# Mutating an antibody Fv against nucleoid-associated protein HNQ40_000283

Target, nucleoid-associated protein HNQ40_000283 from Phycisphaeraceae: MFDQMKNLKQLAGLMGNAGEIKAKFEAMQAELENKTAEADAGAGAVRVTVNGHLRVVGVHIDPAMTTALVGSGTEADKGMVEELIASATNAAMAKAQLMIKDEMASVTGGLNLPGMDQLMGG

Starting Fv, with the heavy chain (HC) and light chain (LC) each numbered sequentially: VH: QVQLVQSGAEVKKPGASVKVSCKASGYTLLFAYLHWVRQAPGQGLEWIGEFTALNGGTNYNEKFKSKATMTVDTSTNTAYMELSSLRSEDTAVYYCASVYYTVSNNYVDYWGQGTLVTVSS VL: DIQMTQSPSSLSASVGDRVTITCSASSSSYDFYWYQQKPGKAPKLLIYDVSRLASGVPSRFSGSGSGTDYTFTISSLQPEDIATYYCQQELNGRWTFGQGTKVEIK

Predicted starting complex, target first:
Amino acid sequence: MFDQMKNLKQLAGLMGNAGEIKAKFEAMQAELENKTAEADAGAGAVRVTVNGHLRVVGVHIDPAMTTALVGSGTEADKGMVEELIASATNAAMAKAQLMIKDEMASVTGGLNLPGMDQLMGG
Amino acid sequence: QVQLVQSGAEVKKPGASVKVSCKASGYTLLFAYLHWVRQAPGQGLEWIGEFTALNGGTNYNEKFKSKATMTVDTSTNTAYMELSSLRSEDTAVYYCASVYYTVSNNYVDYWGQGTLVTVSS
Amino acid sequence: DIQMTQSPSSLSASVGDRVTITCSASSSSYDFYWYQQKPGKAPKLLIYDVSRLASGVPSRFSGSGSGTDYTFTISSLQPEDIATYYCQQELNGRWTFGQGTKVEIK
Repeated sequence: MFDQMKNLKQLAGLMGNAGEIKAKFEAMQAELENKTAEADAGAGAVRVTVNGHLRVVGVHIDPAMTTALVGSGTEADKGMVEELIASATNAAMAKAQLMIKDEMASVTGGLNLPGMDQLMGG
Repeated sequence: QVQLVQSGAEVKKPGASVKVSCKASGYTLLFAYLHWVRQAPGQGLEWIGEFTALNGGTNYNEKFKSKATMTVDTSTNTAYMELSSLRSEDTAVYYCASVYYTVSNNYVDYWGQGTLVTVSS
Repeated sequence: DIQMTQSPSSLSASVGDRVTITCSASSSSYDFYWYQQKPGKAPKLLIYDVSRLASGVPSRFSGSGSGTDYTFTISSLQPEDIATYYCQQELNGRWTFGQGTKVEIK
């Protein structure tokens, strides 16, 4: 977006605050590693946890799913398990991205610097 | 095509029971959260509870814990909610609903058409 | 228990107006949704996960949230948007609905 590019150029001209902005960014990134988001698929059959660096830090498969699905052992059962894992993972990733966006908005809103969203979304 | 089709309207006297059905087609209730929601005439939406067919788990709104009983029959892919000791205040449209993420990271909602339960002397 | 306050309870606006509805929840959660309900119909999902548009929903609808405060916006009200709108939050498998906002055209 051209307006975002203009704001980025304005921010680059703010030489006096560059060190403080960098320090707040680095602190935020360190905190995000320990923040998590979670989603499930198949009504709890698969639950995935993702941190603020978009790394999967946990996968839980409900034991009832292994009894209900794997008992037949078909290719269709395997396909369903794979789809549930994909759905839970993608949903957890999307929630983690929202969490990261909120954290960045909190930091930039406190600084009230135009164009900061473009620098963080990059 | 995913559908939730509910049983027809019911008229009951105070003290009676009613059992509302919700038949799913196009997906299995085994891997679904199945919710029940009611709406009294002219009022807002009120959550009754959630049934999890995979493990038989239930999560009831405390207001309805002694009023409603939720079940699912996975062999017929049909959910049920029984309301006991009906009172005039239980007059409402009752909805079943199922929600989930798709593989493409969309979230979809399916609602039954609603079942009007009327409790009158 | 989640406590949810939705406001306003009703509003009237002209076609083309920007409409804003708010919900405050007692707890923060990204499992936050907005529904539209027309008379005699089941609710229909518009917004999920605070700000994501459900499939087939026009882009004039949007959602946002920060902490425990959530906002729903219709950027340019259309005649077909006459409905009651509900916020809903999920926490620990439990659903809590806002009281609803009835939107009418002047």

All structures and binding effects described here came from computation, not from measurement.

## Variant 1: HC Y101R and HC N105S

Both mutations lay in CDR-H3, where HC Y101 had packed against target A91 and K95, and HC N105 against target N90. Predicted binding improved over the starting design, and this variant became the running best.

HC R101 lay against target A41 and A91 and hydrogen-bonded to the backbone of target D40, while its own backbone paired with that of target G42. HC S105 only grazed the target. The arginine's new bonds may have outweighed its proximity to the like-charged target K95, although this variant could not separate the two mutations.

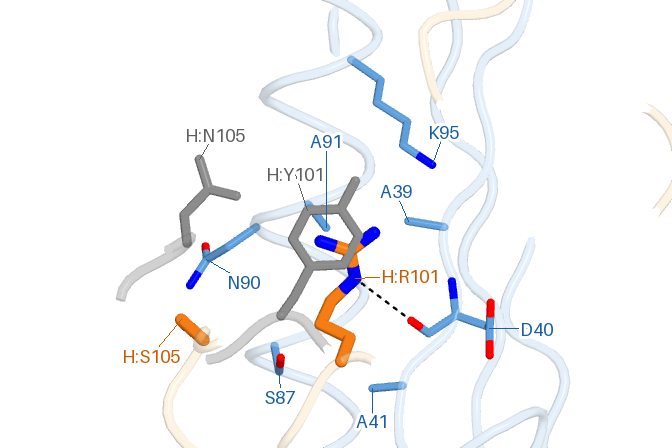
HC Y101R and HC N105S near target D40, A41, S87, N90, A91 and K95, with old side chains in gray, new ones in orange and target residues in blue. Each close-up shows one of several predicted models, with close polar atoms joined by dashes; the text counts only contacts that most of the models share.

## Variant 2: LC R52F

LC R52, in CDR-L2, had made no steady contact with the target. With phenylalanine, predicted affinity was higher, and the mutation was carried forward. The ring packed against target A94, a small nonpolar helix residue that probably suited it better than a flexible, charged side chain.

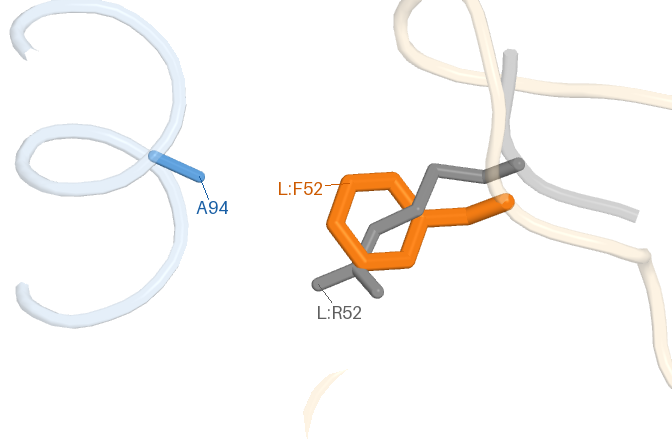
LC R52F beside target A94.

## Variant 3: HC N55K and LC D31A

HC N55 in CDR-H2 had only brushed target D62, whereas LC D31 in CDR-L1 had formed a salt bridge with target K95. Together the mutations reduced predicted binding, and neither was kept. HC K55 gained a salt bridge to target D62, but LC A31 lost steady contact. The new ion pair may have been worth less than the old, though either mutation could have been responsible.

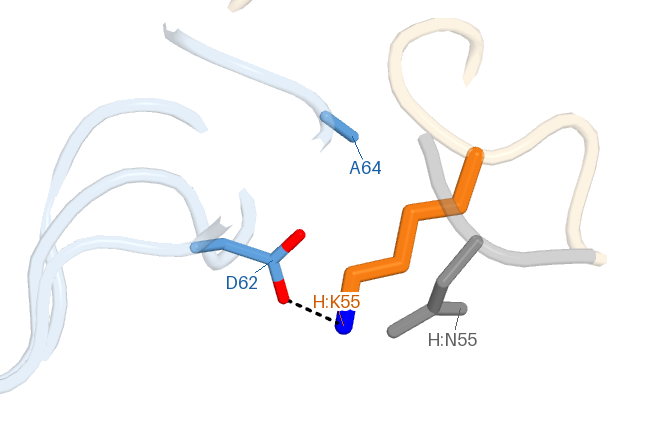
HC N55K near target D62 and A64.

## Variant 4: HC S105D

In the running best, the backbone of HC S105 hydrogen-bonded to target S87. Aspartate lowered predicted affinity and was discarded. It bonded to the backbone of target A91 instead, and a charged group may have been costly so close to this helix.

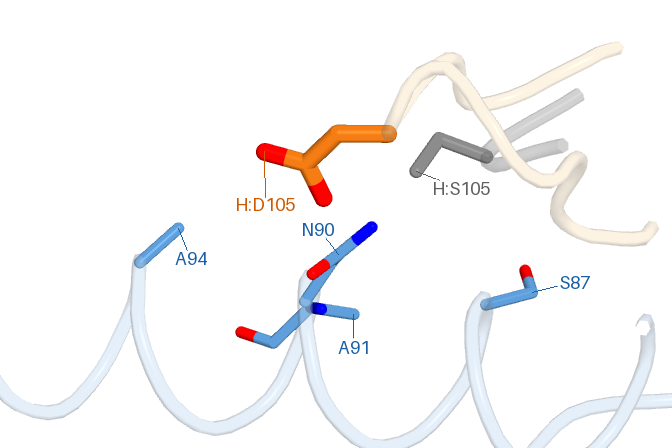
HC S105D with target S87, N90, A91 and A94.

## Variant 5: HC R101Y

This mutation restored tyrosine in place of the arginine that engaged target D40, A41, G42 and A91. Predicted binding was reduced, so arginine stayed. The tyrosine packed only against target A91. Because HC S105 was retained, the comparison supported a benefit from arginine itself, probably through its hold on target residues 40 to 42.

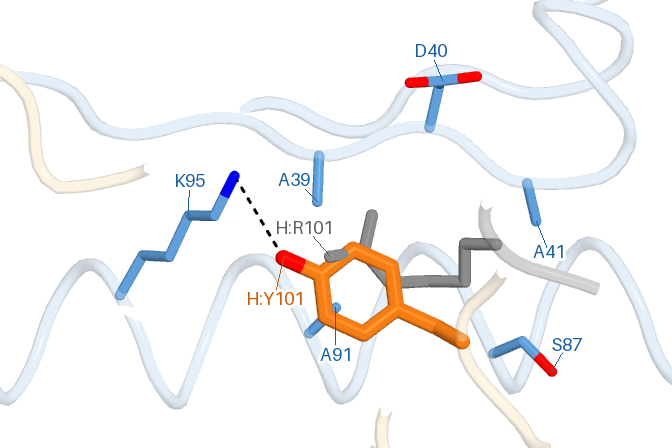
HC R101Y near target D40, A41, A91 and K95.

## Variant 6: HC S105G

Glycine replaced the serine whose backbone bonded to target S87. Predicted binding was essentially unchanged, and the running best kept serine. HC G105 barely reached the target, but HC F31 gained a backbone hydrogen bond with target A43. The serine side chain apparently added little in this background.

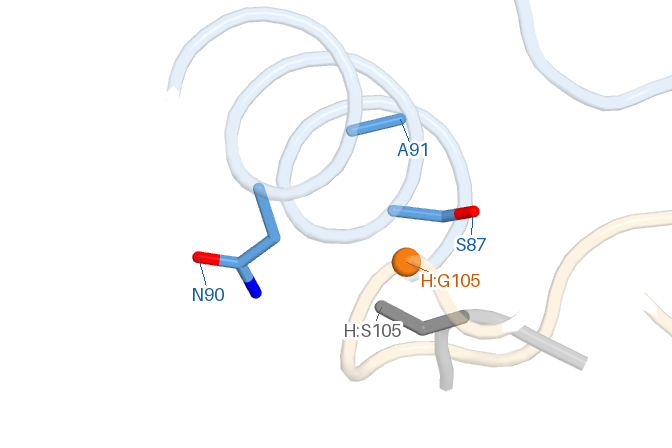
HC S105G with target S87, N90 and A91.

## Variant 7: HC Y33A

HC Y33 in CDR-H1 had hydrogen-bonded to target D40 and R47 and packed against target D40 and A43. The alanine variant had lower predicted affinity and was set aside. Only a glancing contact with target A43 remained, suggesting that the ring, its hydroxyl or both had been useful.

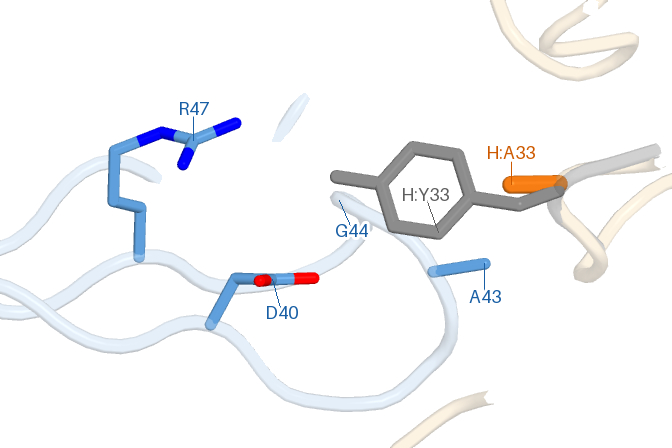
HC Y33A with target D40, A43, G44 and R47.

## Variant 8: HC L54Y and HC R101Y

HC L54 in CDR-H2 had rested on target A45, D62 and A64, while HC R101 engaged target D40, A41, G42 and A91. Predicted binding was reduced, and the pair was dropped.

HC Y54 packed more widely and hydrogen-bonded to target D62 and the backbone of target G44 and A45. HC Y101 bonded to target K95 but lacked the arginine's links to target D40 and G42. Since HC R101Y was already unfavorable alone, the effect of HC L54Y remained uncertain. Its extra contacts did not make up the loss.

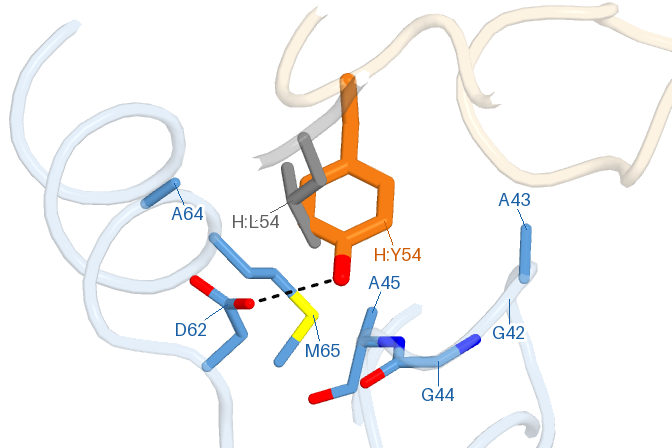
HC L54Y near target A43, G44, A45, D62 and A64.

## Variant 9: HC A32V

HC A32 in CDR-H1 had made only slight contact with target A43. Valine gave lower predicted affinity and was not retained. Its own contact was just as slight, leaving no direct explanation, though a branched side chain may have disturbed the loop.

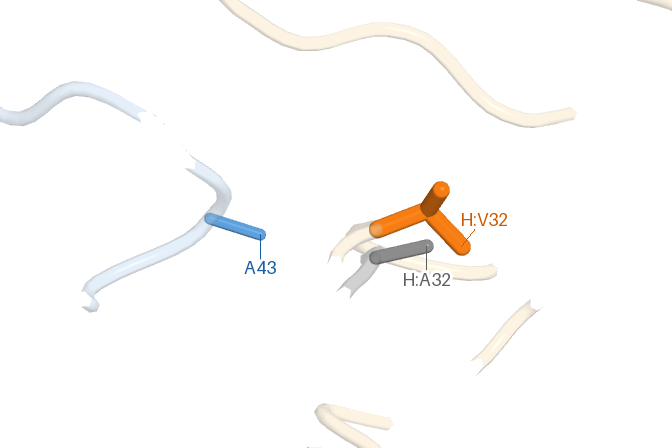
HC A32V beside target A43.

## Variant 10: LC Y30V

LC Y30 in CDR-L1 had lain along target K95, L98, M99 and D102, hydrogen-bonding to the last. Predicted binding was greatly reduced, and tyrosine was kept. Valine still touched target K95 and L98 but lost M99 and D102. It was presumably too short to span these helical turns, and it had no hydroxyl to offer.

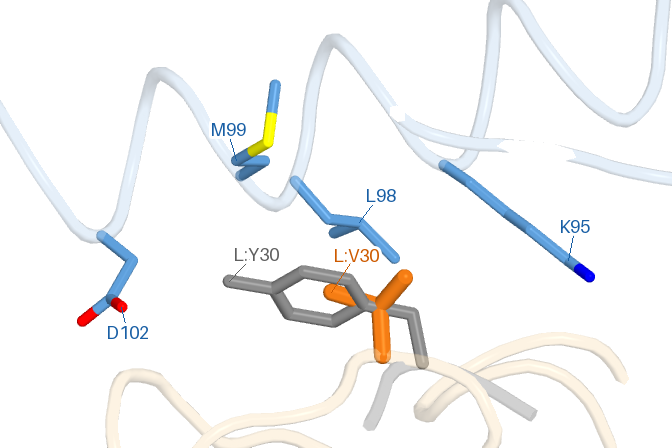
LC Y30V with target K95, L98, M99 and D102.

## Variant 11: HC T102D

HC T102 in CDR-H3 had hydrogen-bonded through its backbone to target S87. Aspartate improved predicted binding, making this variant the running best. It kept the same bond, so its own contacts did not explain the gain. Elsewhere, HC F31 gained packing against target G42 and M80, and HC Y33 bonded to the backbone of target G44, hinting at a shift in how the loops sat.

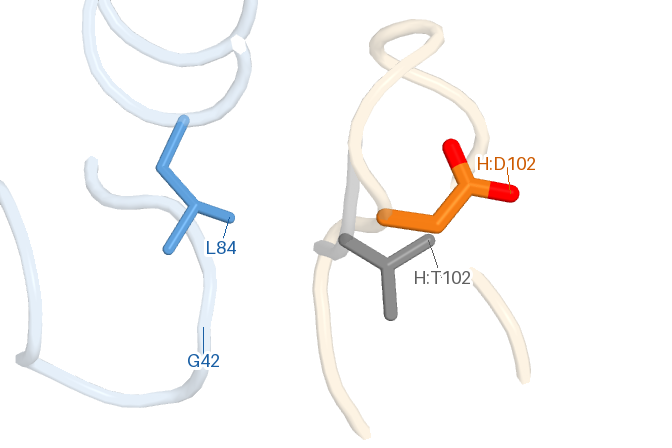
HC T102D near target G42 and L84.

## Variant 12: HC S105G

With HC D102 present, HC S105 hydrogen-bonded to target S87 through both its backbone and its side chain. Replacing it with glycine reduced predicted binding, and serine stayed. The bonds to target S87 disappeared, as did those from HC Y33 to target R47 and from HC N55 to target D62. The same mutation had been neutral earlier, so serine probably mattered more once its hydroxyl was engaged.

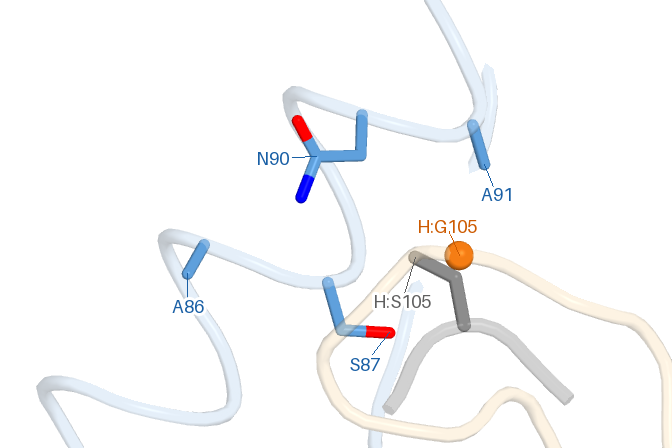
HC S105G with target A86, S87, N90 and A91.

## Variant 13: HC S105G and HC N106D

HC S105 bonded to target S87, while its neighbor HC N106 had no steady target contact. Predicted affinity was lower, and neither mutation was adopted. Glycine again lost the serine's bonds, and HC D106 made no lasting contact. The loss of serine could have accounted for the result, with no sign of rescue by aspartate.

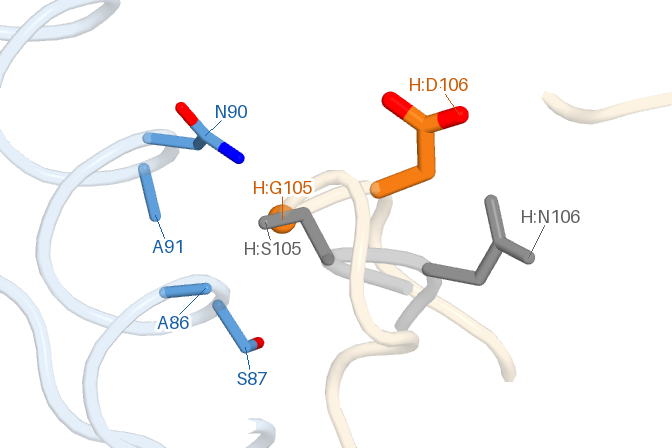
HC S105G and HC N106D near target A86, S87, N90 and A91.

## Variant 14: HC L54F

By now HC L54 packed against target M65 as well as A45, D62 and A64. Phenylalanine reduced predicted binding and was rejected. It kept the other contacts but missed target M65, perhaps because a flat ring fitted this surface less well than leucine.

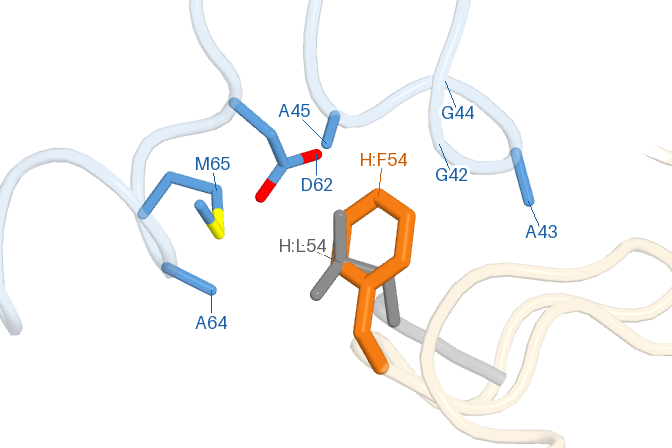
HC L54F with target A45, D62, A64 and M65.

## Variant 15: HC A32M and HC V108S

HC A32 had grazed target A43, and HC V108 in CDR-H3 had no steady target contact. The pair gave much lower predicted affinity and was not kept. Neither position's target contacts changed, so they offered no explanation. Either mutation might have upset the packing that supported the loops.

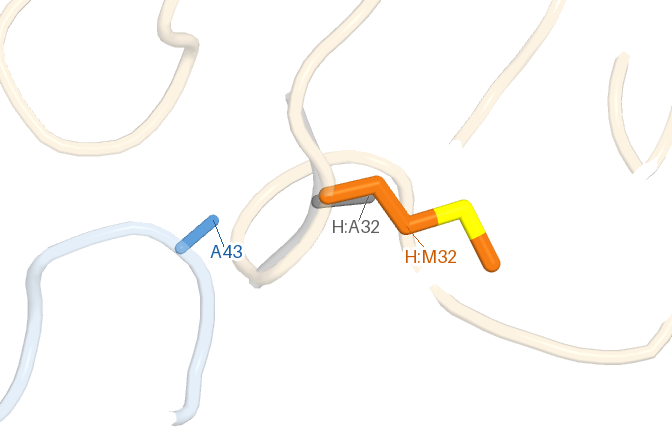
HC A32M beside target A43.

## Variant 16: HC A32M and HC L54F

These mutations replaced the alanine near target A43 and the leucine on target A45, D62, A64 and M65. Predicted binding was greatly reduced, leaving the running best in place. HC M32 still hardly touched the target, and HC F54 packed only against target G44 and D62. The loss exceeded that from HC L54F alone, suggesting that methionine added to the damage, perhaps by crowding the loops.

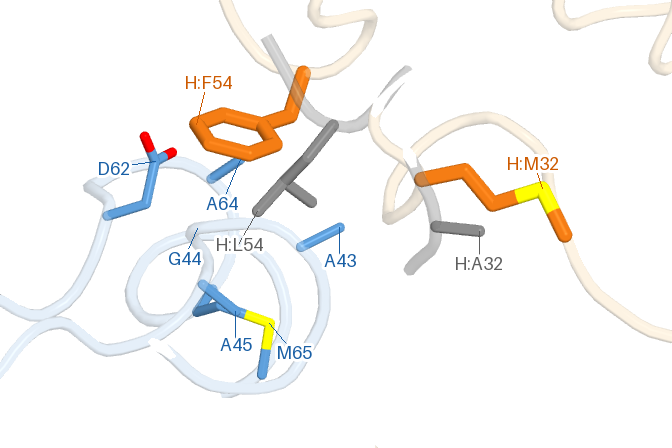
HC L54F and HC A32M near target A43, G44, A45, D62, A64 and M65.

## Variant 17: HC L54V

Valine shortened the side chain that had packed against target A45, D62, A64 and M65. Predicted affinity was lower, so leucine remained. HC V54 reached only target A45 and D62. With both valine and phenylalanine falling short, shape probably mattered here as well as hydrophobicity.

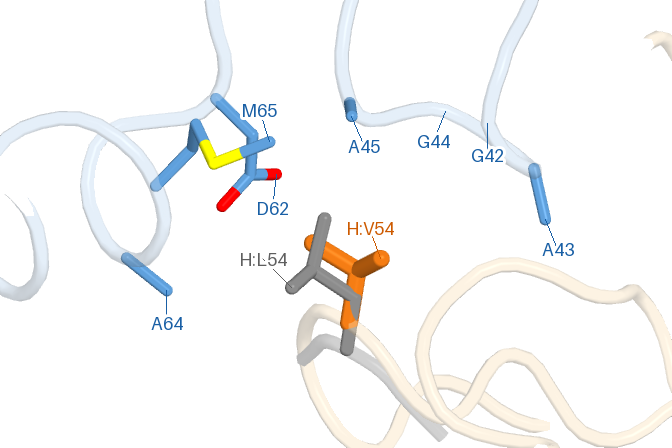
HC L54V with target A45, D62, A64 and M65.

## The final design

Variant 11 was the best overall, carrying HC Y101R, HC T102D, HC N105S and LC R52F. Its predicted binding was greatly improved over the starting design, although the modelled interface was only moderately confident.

Final sequence: VH: QVQLVQSGAEVKKPGASVKVSCKASGYTLLFAYLHWVRQAPGQGLEWIGEFTALNGGTNYNEKFKSKATMTVDTSTNTAYMELSSLRSEDTAVYYCASVYRDVSSNYVDYWGQGTLVTVSS VL: DIQMTQSPSSLSASVGDRVTITCSASSSSYDFYWYQQKPGKAPKLLIYDVSFLASGVPSRFSGSGSGTDYTFTISSLQPEDIATYYCQQELNGRWTFGQGTKVEIK

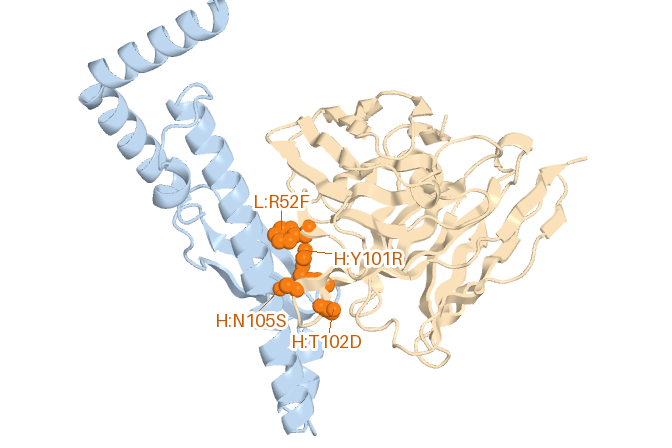
The whole final complex, with the target in pale blue, the binder in pale orange and side chains that differ from the start as orange spheres.

## What the target wants from a binder

Along the target helix from S87 to D102, the predictions favored a tyrosine at LC 30, long enough to reach target M99 and D102, and a phenylalanine at LC 52 against target A94. They also favored serine at HC 105, bonding to target S87, and aspartate at HC 102, whose benefit appeared indirect. The salt bridge from LC D31 to target K95 looked worth keeping, but was never tested alone.

Around target residues 40 to 47, the predictions favored side chains that both packed and hydrogen-bonded: tyrosine at HC 33 and arginine at HC 101. Leucine at HC 54 best suited the neighboring patch of target A45, D62, A64 and M65.

The predictions disfavored trimming the tyrosines at LC 30 and HC 33, enlarging HC A32, and putting valine or phenylalanine at HC 54. At HC 105 they disfavored aspartate, and also glycine once HC D102 was present.